Target, a response regulator from Sphingomonas: MPHVLIIEDMFLFRQYLSDIATLAGAGSVALASTQDDAVASARGKAPDLILSDLKLSQGSGLAAIDAILADHGEIPVIIITGYPERCDRYVEQGRMLTKPVSPDVLLHTIRAAFASRNAAAPTMGTLGGIFGVQPVGGVQHANG

Starting minibinder: MSKEFVEELLKLIEKLMESEDEEEFNRYLKEILKKMSFMSEKEIKEFRRLLYSKFKKEEEMNVVVVIFYFAEREKKKRR

A model of the two together, with the target as the first chain:
């Protein structure tokens, strides 16, 4: 079952994301409120999905994601931010949600990201490019 | 829904937004959710519109969204 890392420094929003990730089918959830804690958490157990705010009171969500991906390779990322114009990467995967984000949108986005993970790595060739929504070539049956 | 009930609930939400530690936050959230559990679906929809009209800042709107999420979760648990 997927392990989800949540990077968010506001307690209320961390609990919200955690509850929805669990409803979406996460097997475990790790919570990090700082850049350093997020990197340490991923070192202890590699996440299958990262949910991150851009702005942290201590550090940067983008910097944390950069470091985690450098260590672990490709992991799906969902950015949740009130300032989408300040995000200069991970946007092309279509995994940016603008605050305030409704529970339905968040749940659907997380479930779609889980589906993409099960379909192996997203392909860039044919109709790819949409996170977790449409595995190209039917690869998903191989992971059942 | 009485004006006094609404005013009390608004004060609790403001205190929740001002909370600096986890225990204080959880205490206010629990009280808010308990009061909202006495509201009908129509009252909840009216209150949601009231909060969206009063709170325009992104951080405030995030809190409002989360409060209603947990309120609905509590109703489903009680079935």
């Amino acid at each position: 079952m997927p392990h989800v890392l949540i990077i968010e420094d506001m307690f209320l929003f961390r609990q919200y994301l955690s509850d929805i990730a669990t409803l979406a089918g996460a097997g475990s959830v790790a919570l990090a409120s700082t850049q350093d804690d997020a990197v340490a958490s991923a070192r202890g157990k590699a996440p299958d999905l990262i949910l991150s705010d851009l702005k942290l009171s201590q550090g940067s969500g983008l910097a944390a994601i950069d470091a985690i991906l450098a260590d672990h390779g490709e992991i799906p990322v969902i950015i949740i931010t009130g300032y989408p114009e300040r995000c200069d990467r991970y946007v092309e995967q279509g995994r940016m949600l603008t605050k305030p984000v409704s529970p339905d949108v968040l749940l659907h986005t997380i479930r779609a990201a889980f589906a993409s993970r099960n379909a192996a790595a997203p392909t860039m060739g044919t109709l790819g490019g949409i996170f977790g929504v449409q595995p190209v070539g039917g690869v998903q049956h191989a992971n059942g | 829904m009485s004006k006094e009930f609404v005013e009390e609930l608004l004060k609790l939400i403001e205190k929740l937004m001002e909370s600096e530690d986890e225990e204080e936050f959880n205490r206010y959230l629990k009280e808010i959710l308990k009061k909202m559990s006495f509201m009908s679906e129509k009252e909840i929809k009216e209150f949601r519109r009231l909060l969206y009209s009063k709170f325009k800042k992104e951080e405030e709107m995030n809190v409002v969204v989360v409060i209603f999420y947990f309120a609905e979760r509590e109703k489903k648990k009680r079935r």

All structures and outcomes described here are computed predictions, not experimental measurements.

## Trial 1: V66Y/Y69D/F70I

In the binder's fourth helix, Val66 touched target Leu12, Phe13 and Tyr16, and Phe70 touched Leu12, Gln15 and Tyr16. Binder Tyr69 lay against Tyr16, Ile20 and Pro103 and hydrogen-bonded to Asp19. The predicted effect of V66Y/Y69D/F70I was strongly affinity-reducing. No reliable pose emerged. Tyr66 may have crowded the interface, and Asp69 may have repelled target Asp19.

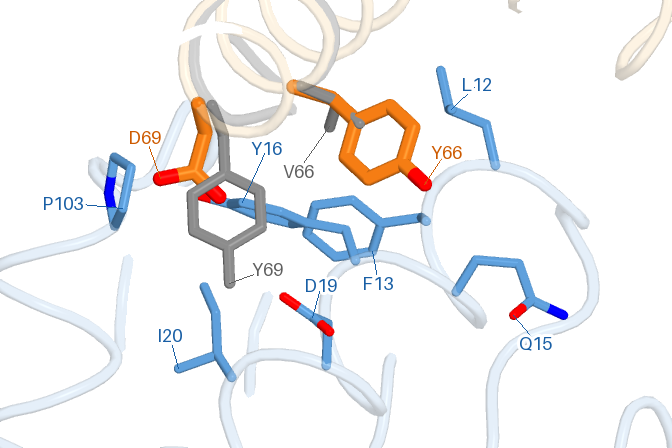
V66Y and Y69D laid onto the parent's pose near target Leu12, Tyr16 and Asp19, with old side chains gray, new ones orange and target residues blue. Dashes in these pictures mark polar contacts in a single prediction; a bond that most other predictions lack is treated as absent in the text.

## Trial 2: V65A

Binder Val65 grazed target Tyr16 and the stretch from Pro100 to Pro103. Introducing V65A impaired predicted binding. The binder could not be placed with confidence, suggesting that even this lightly engaged side chain supplied useful bulk.

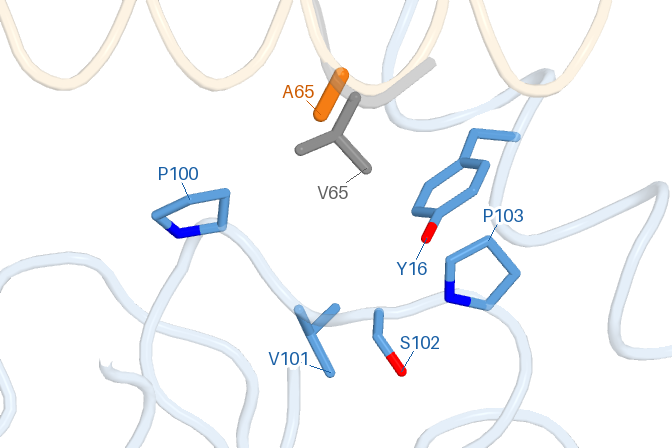
V65A beside target Tyr16 and Pro100 to Pro103.

## Trial 3: N62E/Y69R

Binder Asn62 rested on target Lys99 and Pro100, and Tyr69 bridged Tyr16 and Asp19. The N62E/Y69R variant was dropped, with far weaker predicted binding. Its pose was uncertain. Both new charges had potential partners, Lys99 and Asp19, but these apparently could not compensate for disrupted packing.

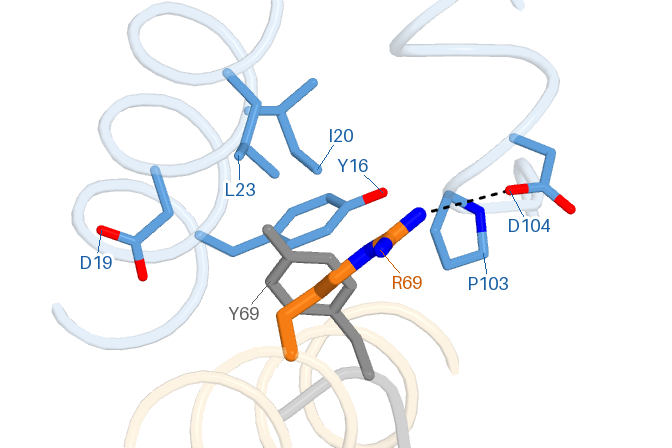
Y69R near target Tyr16, Asp19 and Ile20.

## Trial 4: F25W/E58H/Y69R

Phe25, in the binder's second helix, touched target Phe11 and Leu12. Binder Glu58 met Gly82 and Lys99, and Tyr69 reached Asp19. F25W/E58H/Y69R was predicted to be strongly affinity-reducing. Again no dependable pose emerged. Losing Tyr69 was a shared suspect with the previous trial, though the other changes could have contributed.

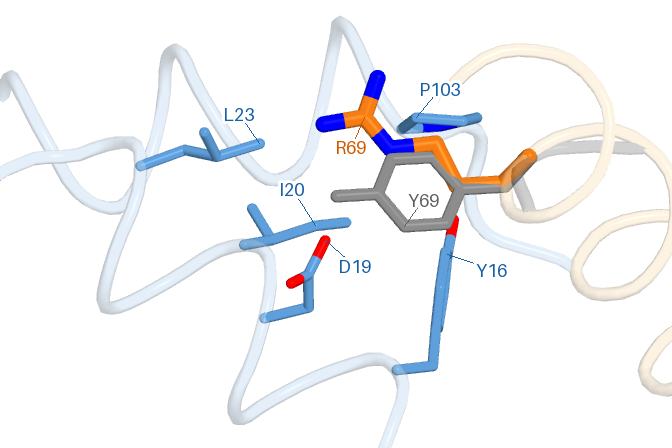
Y69R laid onto the parent's pose near target Tyr16 and Asp19.

## Trial 5: E58Q

Binder Glu58 lay against the target's loop residues Gly82 and Lys99. E58Q improved predicted binding and became the parent. Gln58 hydrogen-bonded to the Gly82 backbone, while binder Val65 replaced Asn62 against Pro100. Unlike glutamate, glutamine can donate a hydrogen bond, which may explain the gain.

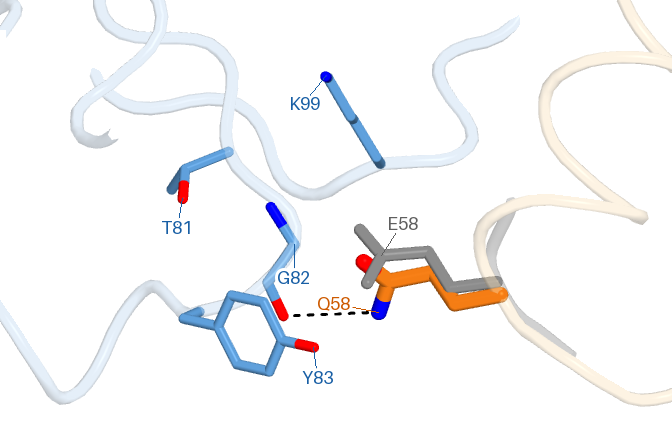
E58Q near target Gly82, Tyr83 and Lys99.

## Trial 6: E22L/Y69F/R73M

Binder Glu22 touched target Phe11. Tyr69 hydrogen-bonded to target Asp19, while binder Arg73 formed a salt bridge with it and touched Leu23. The E22L/Y69F/R73M variant was discarded, with much poorer predicted binding. It had no trustworthy pose. Phenylalanine kept the ring but not the hydroxyl, and methionine removed the charge, probably leaving Asp19 without polar partners.

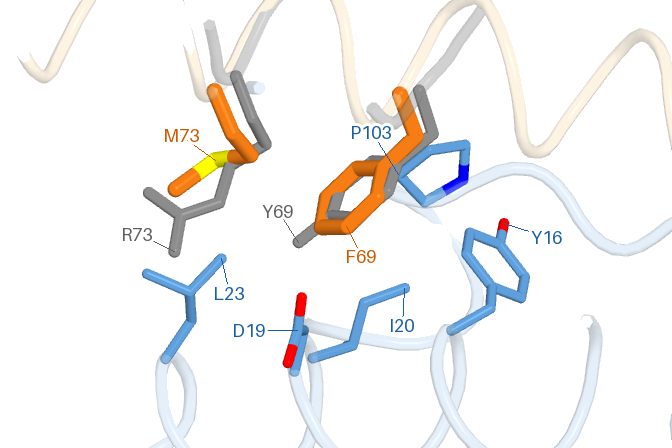
Y69F and R73M near target Asp19 and Leu23.

## Trial 7: V65F

Binder Val65 now rested on target Pro100. V65F was predicted to be affinity-reducing. The ring reached Tyr16 and Pro100 through Pro103, but binder Gln58 lost its hydrogen bond and packing at Gly82. In this parent, the extra bulk may have displaced the start of the helix.

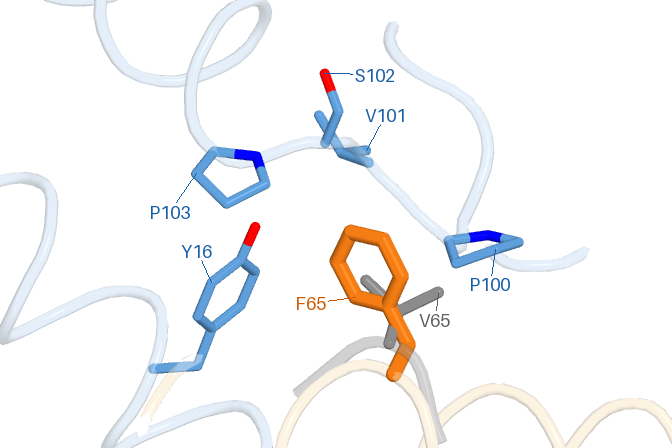
V65F beside target Tyr16 and Pro100 to Pro103.

## Trial 8: N62I/V65F

Binder Asn62 touched target Lys99, and Val65 touched Pro100. Together, N62I/V65F improved predicted binding, and both were carried forward. Ile62 reached Met10 and Phe13 as well as Lys99, and Phe65 settled against Tyr16 and Pro100, although Gln58 lost packing at Gly82. Since V65F alone had done worse, N62I made the difference, probably by filling a hydrophobic patch that suited asparagine poorly.

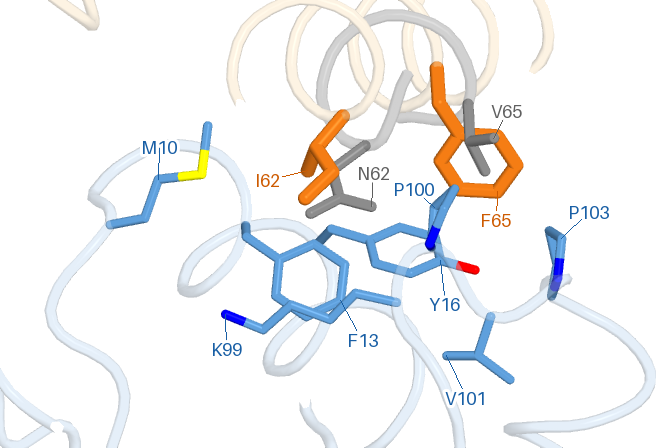
N62I and V65F among target Met10, Phe13, Tyr16, Lys99 and Pro100.

## Trial 9: I62E

Binder Ile62 nestled among target Met10, Phe13 and Lys99. The I62E variant was dropped, with far weaker predicted binding. Glu62 kept Met10 and Lys99 but lost Phe13 and formed no salt bridge. The site appeared to want a hydrocarbon side chain despite the nearby lysine.

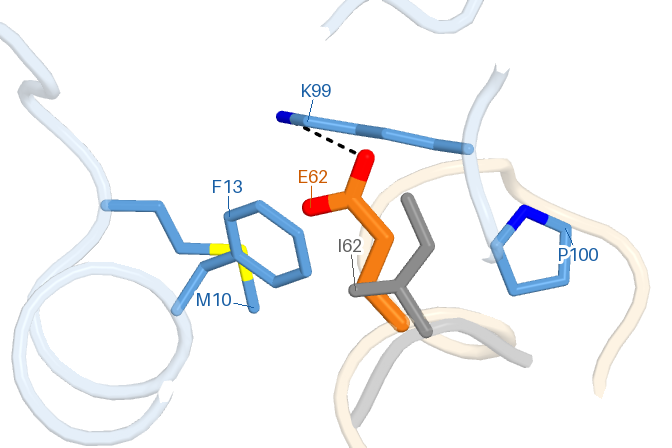
I62E near target Met10, Phe13 and Lys99.

## Trial 10: Q58E/F65V/Y69H

Binder Gln58 brushed target Gly82 and Tyr83, Phe65 touched Tyr16 and Pro100, and Tyr69 extended from Asp19 to Pro103. Q58E/F65V/Y69H was computed to be affinity-reducing. Glu58 met Lys99, Val65 kept only Tyr16, and His69 retained the Asp19 hydrogen bond but lost Pro103. Binder Met61 gained Pro100, while Val63 left Met10 and Glu22 lost a salt bridge to target Arg14. The smaller residues at 65 and 69 probably covered the surface less well.

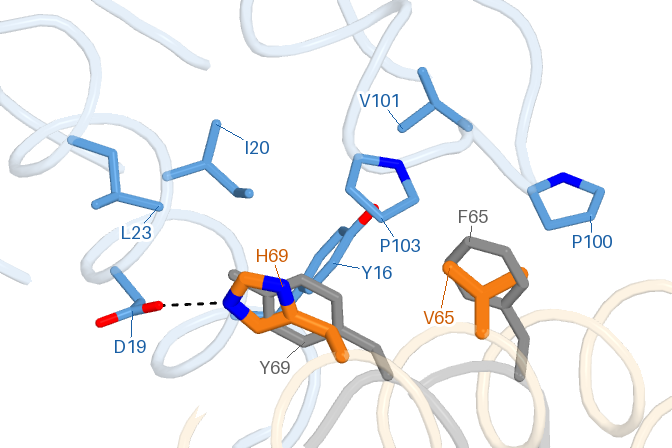
Y69H and F65V near target Tyr16, Asp19 and Pro100.

## Trial 11: N26H

Binder Asn26 had no stable target contact in this parent. N26H had essentially no effect on predicted binding and was not kept. His26 only skimmed target Gln15, and binder Gln58 regained packing at Gly82. Position 26 was probably too peripheral for the ring to help.

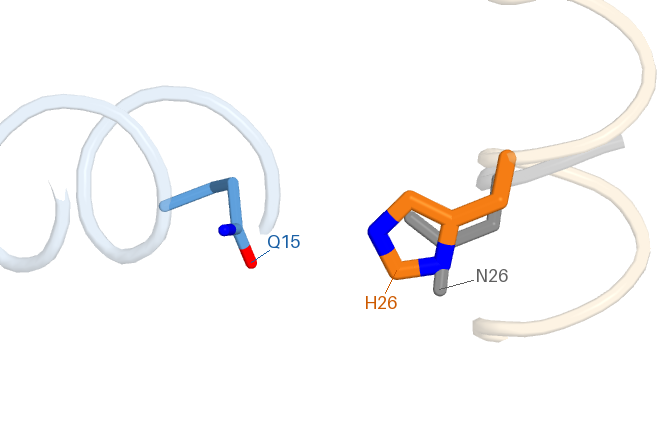
N26H near target Gln15.

## Trial 12: F25H

Binder Phe25 lay against target Phe11. The F25H variant was a keeper, with better predicted binding. His25 still touched Phe11. Elsewhere, binder Leu16 replaced Phe70 against target Leu12, and Gln58 gained packing on Tyr83. The smaller ring may have let the helices settle differently, but its own contact did not explain the gain.

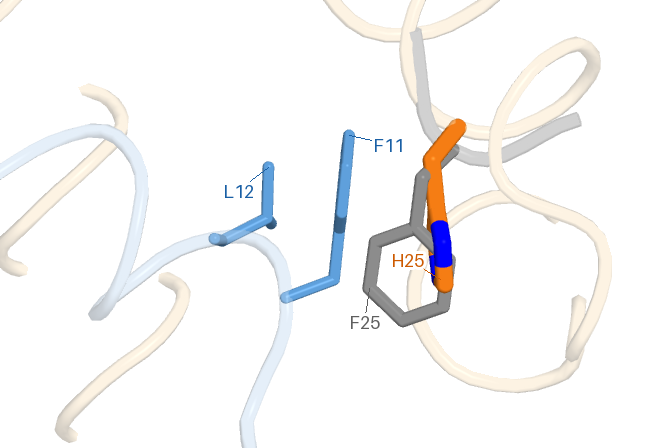
F25H beside target Phe11 and Leu12.

## Trial 13: L16A/L29K/Q58K

Leu16, in the binder's first helix, touched target Leu12, which binder Leu29 also grazed. Gln58 hydrogen-bonded to Tyr83 and the Gly82 backbone. L16A/L29K/Q58K was predicted to be strongly affinity-reducing. The pose shifted: Ala16 scarcely reached Leu12, Lys58 had no lasting contact, and binder Ile62 left Met10 for Tyr16. Lys29 formed a salt bridge with target Asp19, but the bridge from Glu22 to Arg14 broke. The new contacts apparently could not replace the old arrangement.

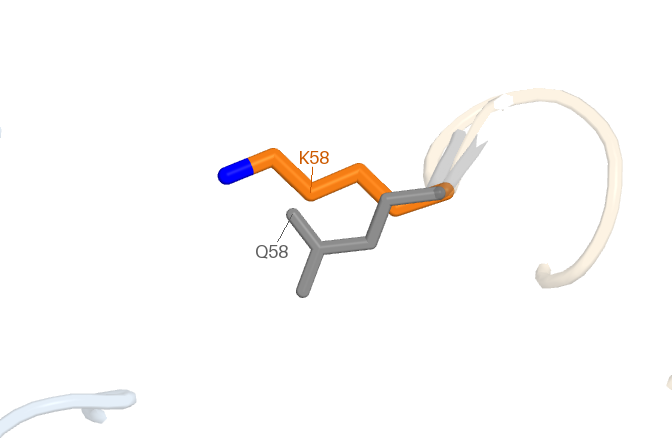
Q58K with the parent laid onto the new pose and no target residue close enough to draw.

## Trial 14: Y69H

Binder Tyr69 touched target Tyr16, Asp19, Ile20 and Pro103. Introduced alone, Y69H impaired predicted binding. His69 kept Tyr16 and the Asp19 hydrogen bond but lost Ile20 and Pro103, and binder Gln58 lost packing on Tyr83. Tyrosine's longer reach therefore seemed to matter beyond its hydrogen bond.

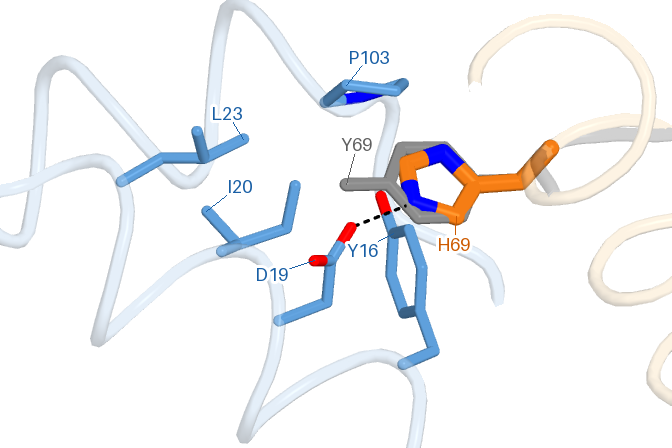
Y69H near target Tyr16, Asp19, Ile20 and Pro103.

## Trial 15: E59L

Binder Glu59 made only glancing contact with target Met10. The E59L variant was dropped, with weaker predicted binding. Leu59 engaged Met10 no better, and binder Gln58 lost packing on Tyr83. The leucine probably added exposed hydrophobic surface without filling anything.

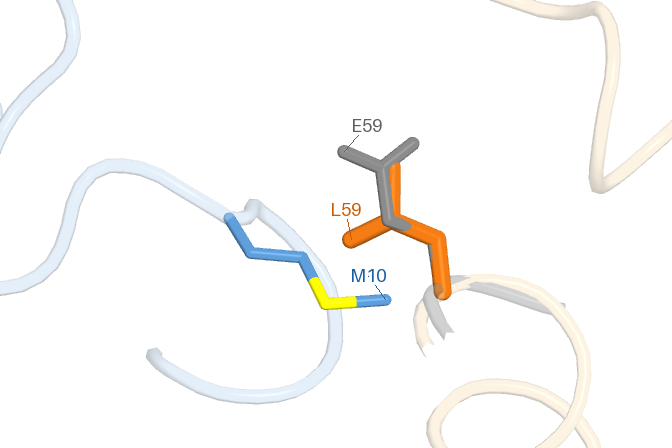
E59L near target Met10.

## Trial 16: E59F/F65Y/Y69A

Binder Glu59 brushed target Met10, Phe65 touched Tyr16 and Pro100, and Tyr69 spanned Asp19 to Pro103. The predicted effect of E59F/F65Y/Y69A was strongly affinity-reducing. No convincing pose was found. Removing both the ring and hydroxyl of Tyr69 was a likely cause, though not an isolated one.

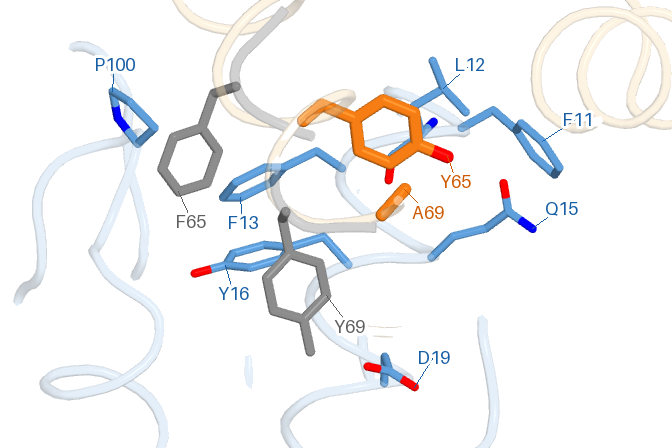
F65Y and Y69A laid onto the parent's pose near target Tyr16, Asp19 and Pro100.

## Trial 17: E7N/E22D/N26A

Binder Glu7 had no persistent target contact. Glu22 and Asn26 touched target Phe11, and Glu22 also formed a salt bridge with Arg14. E7N/E22D/N26A improved predicted binding and was kept. Asp22 and Ala26 preserved those contacts, Asn7 stayed unengaged, and binder His25 gained Leu12. Shorter side chains may have allowed a closer approach, but no single change could be credited.

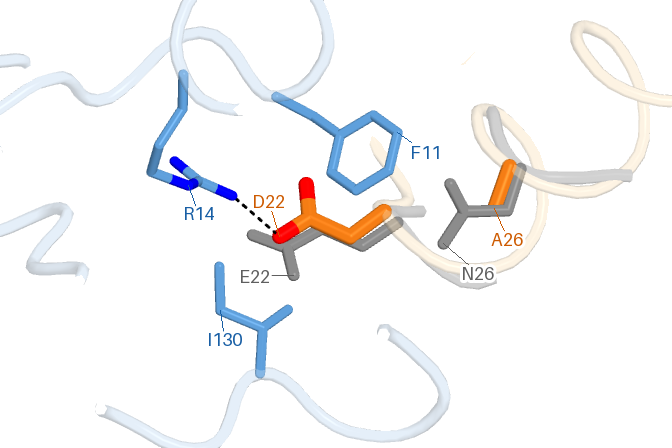
E22D and N26A near target Phe11 and Arg14, with the parent laid onto the new pose.

## What the target wants

The best design carried E7N/E22D/F25H/N26A/E58Q/N62I/V65F. It had a confidently modelled interface and far better predicted binding than the start.

Final sequence: MSKEFVNELLKLIEKLMESEDDEEHARYLKEILKKMSFMSEKEIKEFRRLLYSKFKKQEEMIVVFVIFYFAEREKKKRR

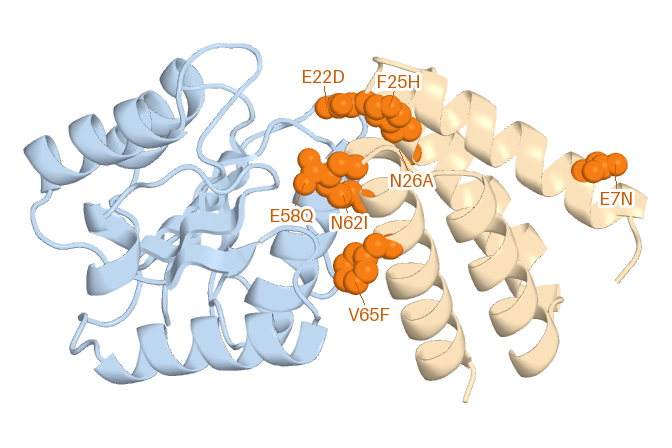
The final complex, with the target pale blue, the binder pale orange and side chains that differ from the start as orange spheres.

The predictions favor a hydrophobic face on the binder's fourth helix, with Ile62, Val63, Phe65, Val66 and Phe70 covering target Met10, Leu12, Phe13, Tyr16 and Pro100. Phe65 was accepted only alongside Ile62. Next to this face, they favor Tyr69 and Arg73 as partners for target Asp19, with the tyrosine ring also reaching Ile20 and Pro103. Every variant that replaced Tyr69 fared worse.

Around target Phe11 and Leu12, the predictions favor binder Leu16 and the compact trio of Asp22, His25 and Ala26, with the acid facing Arg14. Glutamine was preferred over glutamate at binder position 58, although its loop contacts came and went and were not part of the final interface.

The predictions argue against an acid at binder position 62, alanine at 65, hydrophobic residues at the peripheral position 59, and trading established packing for a possible salt bridge.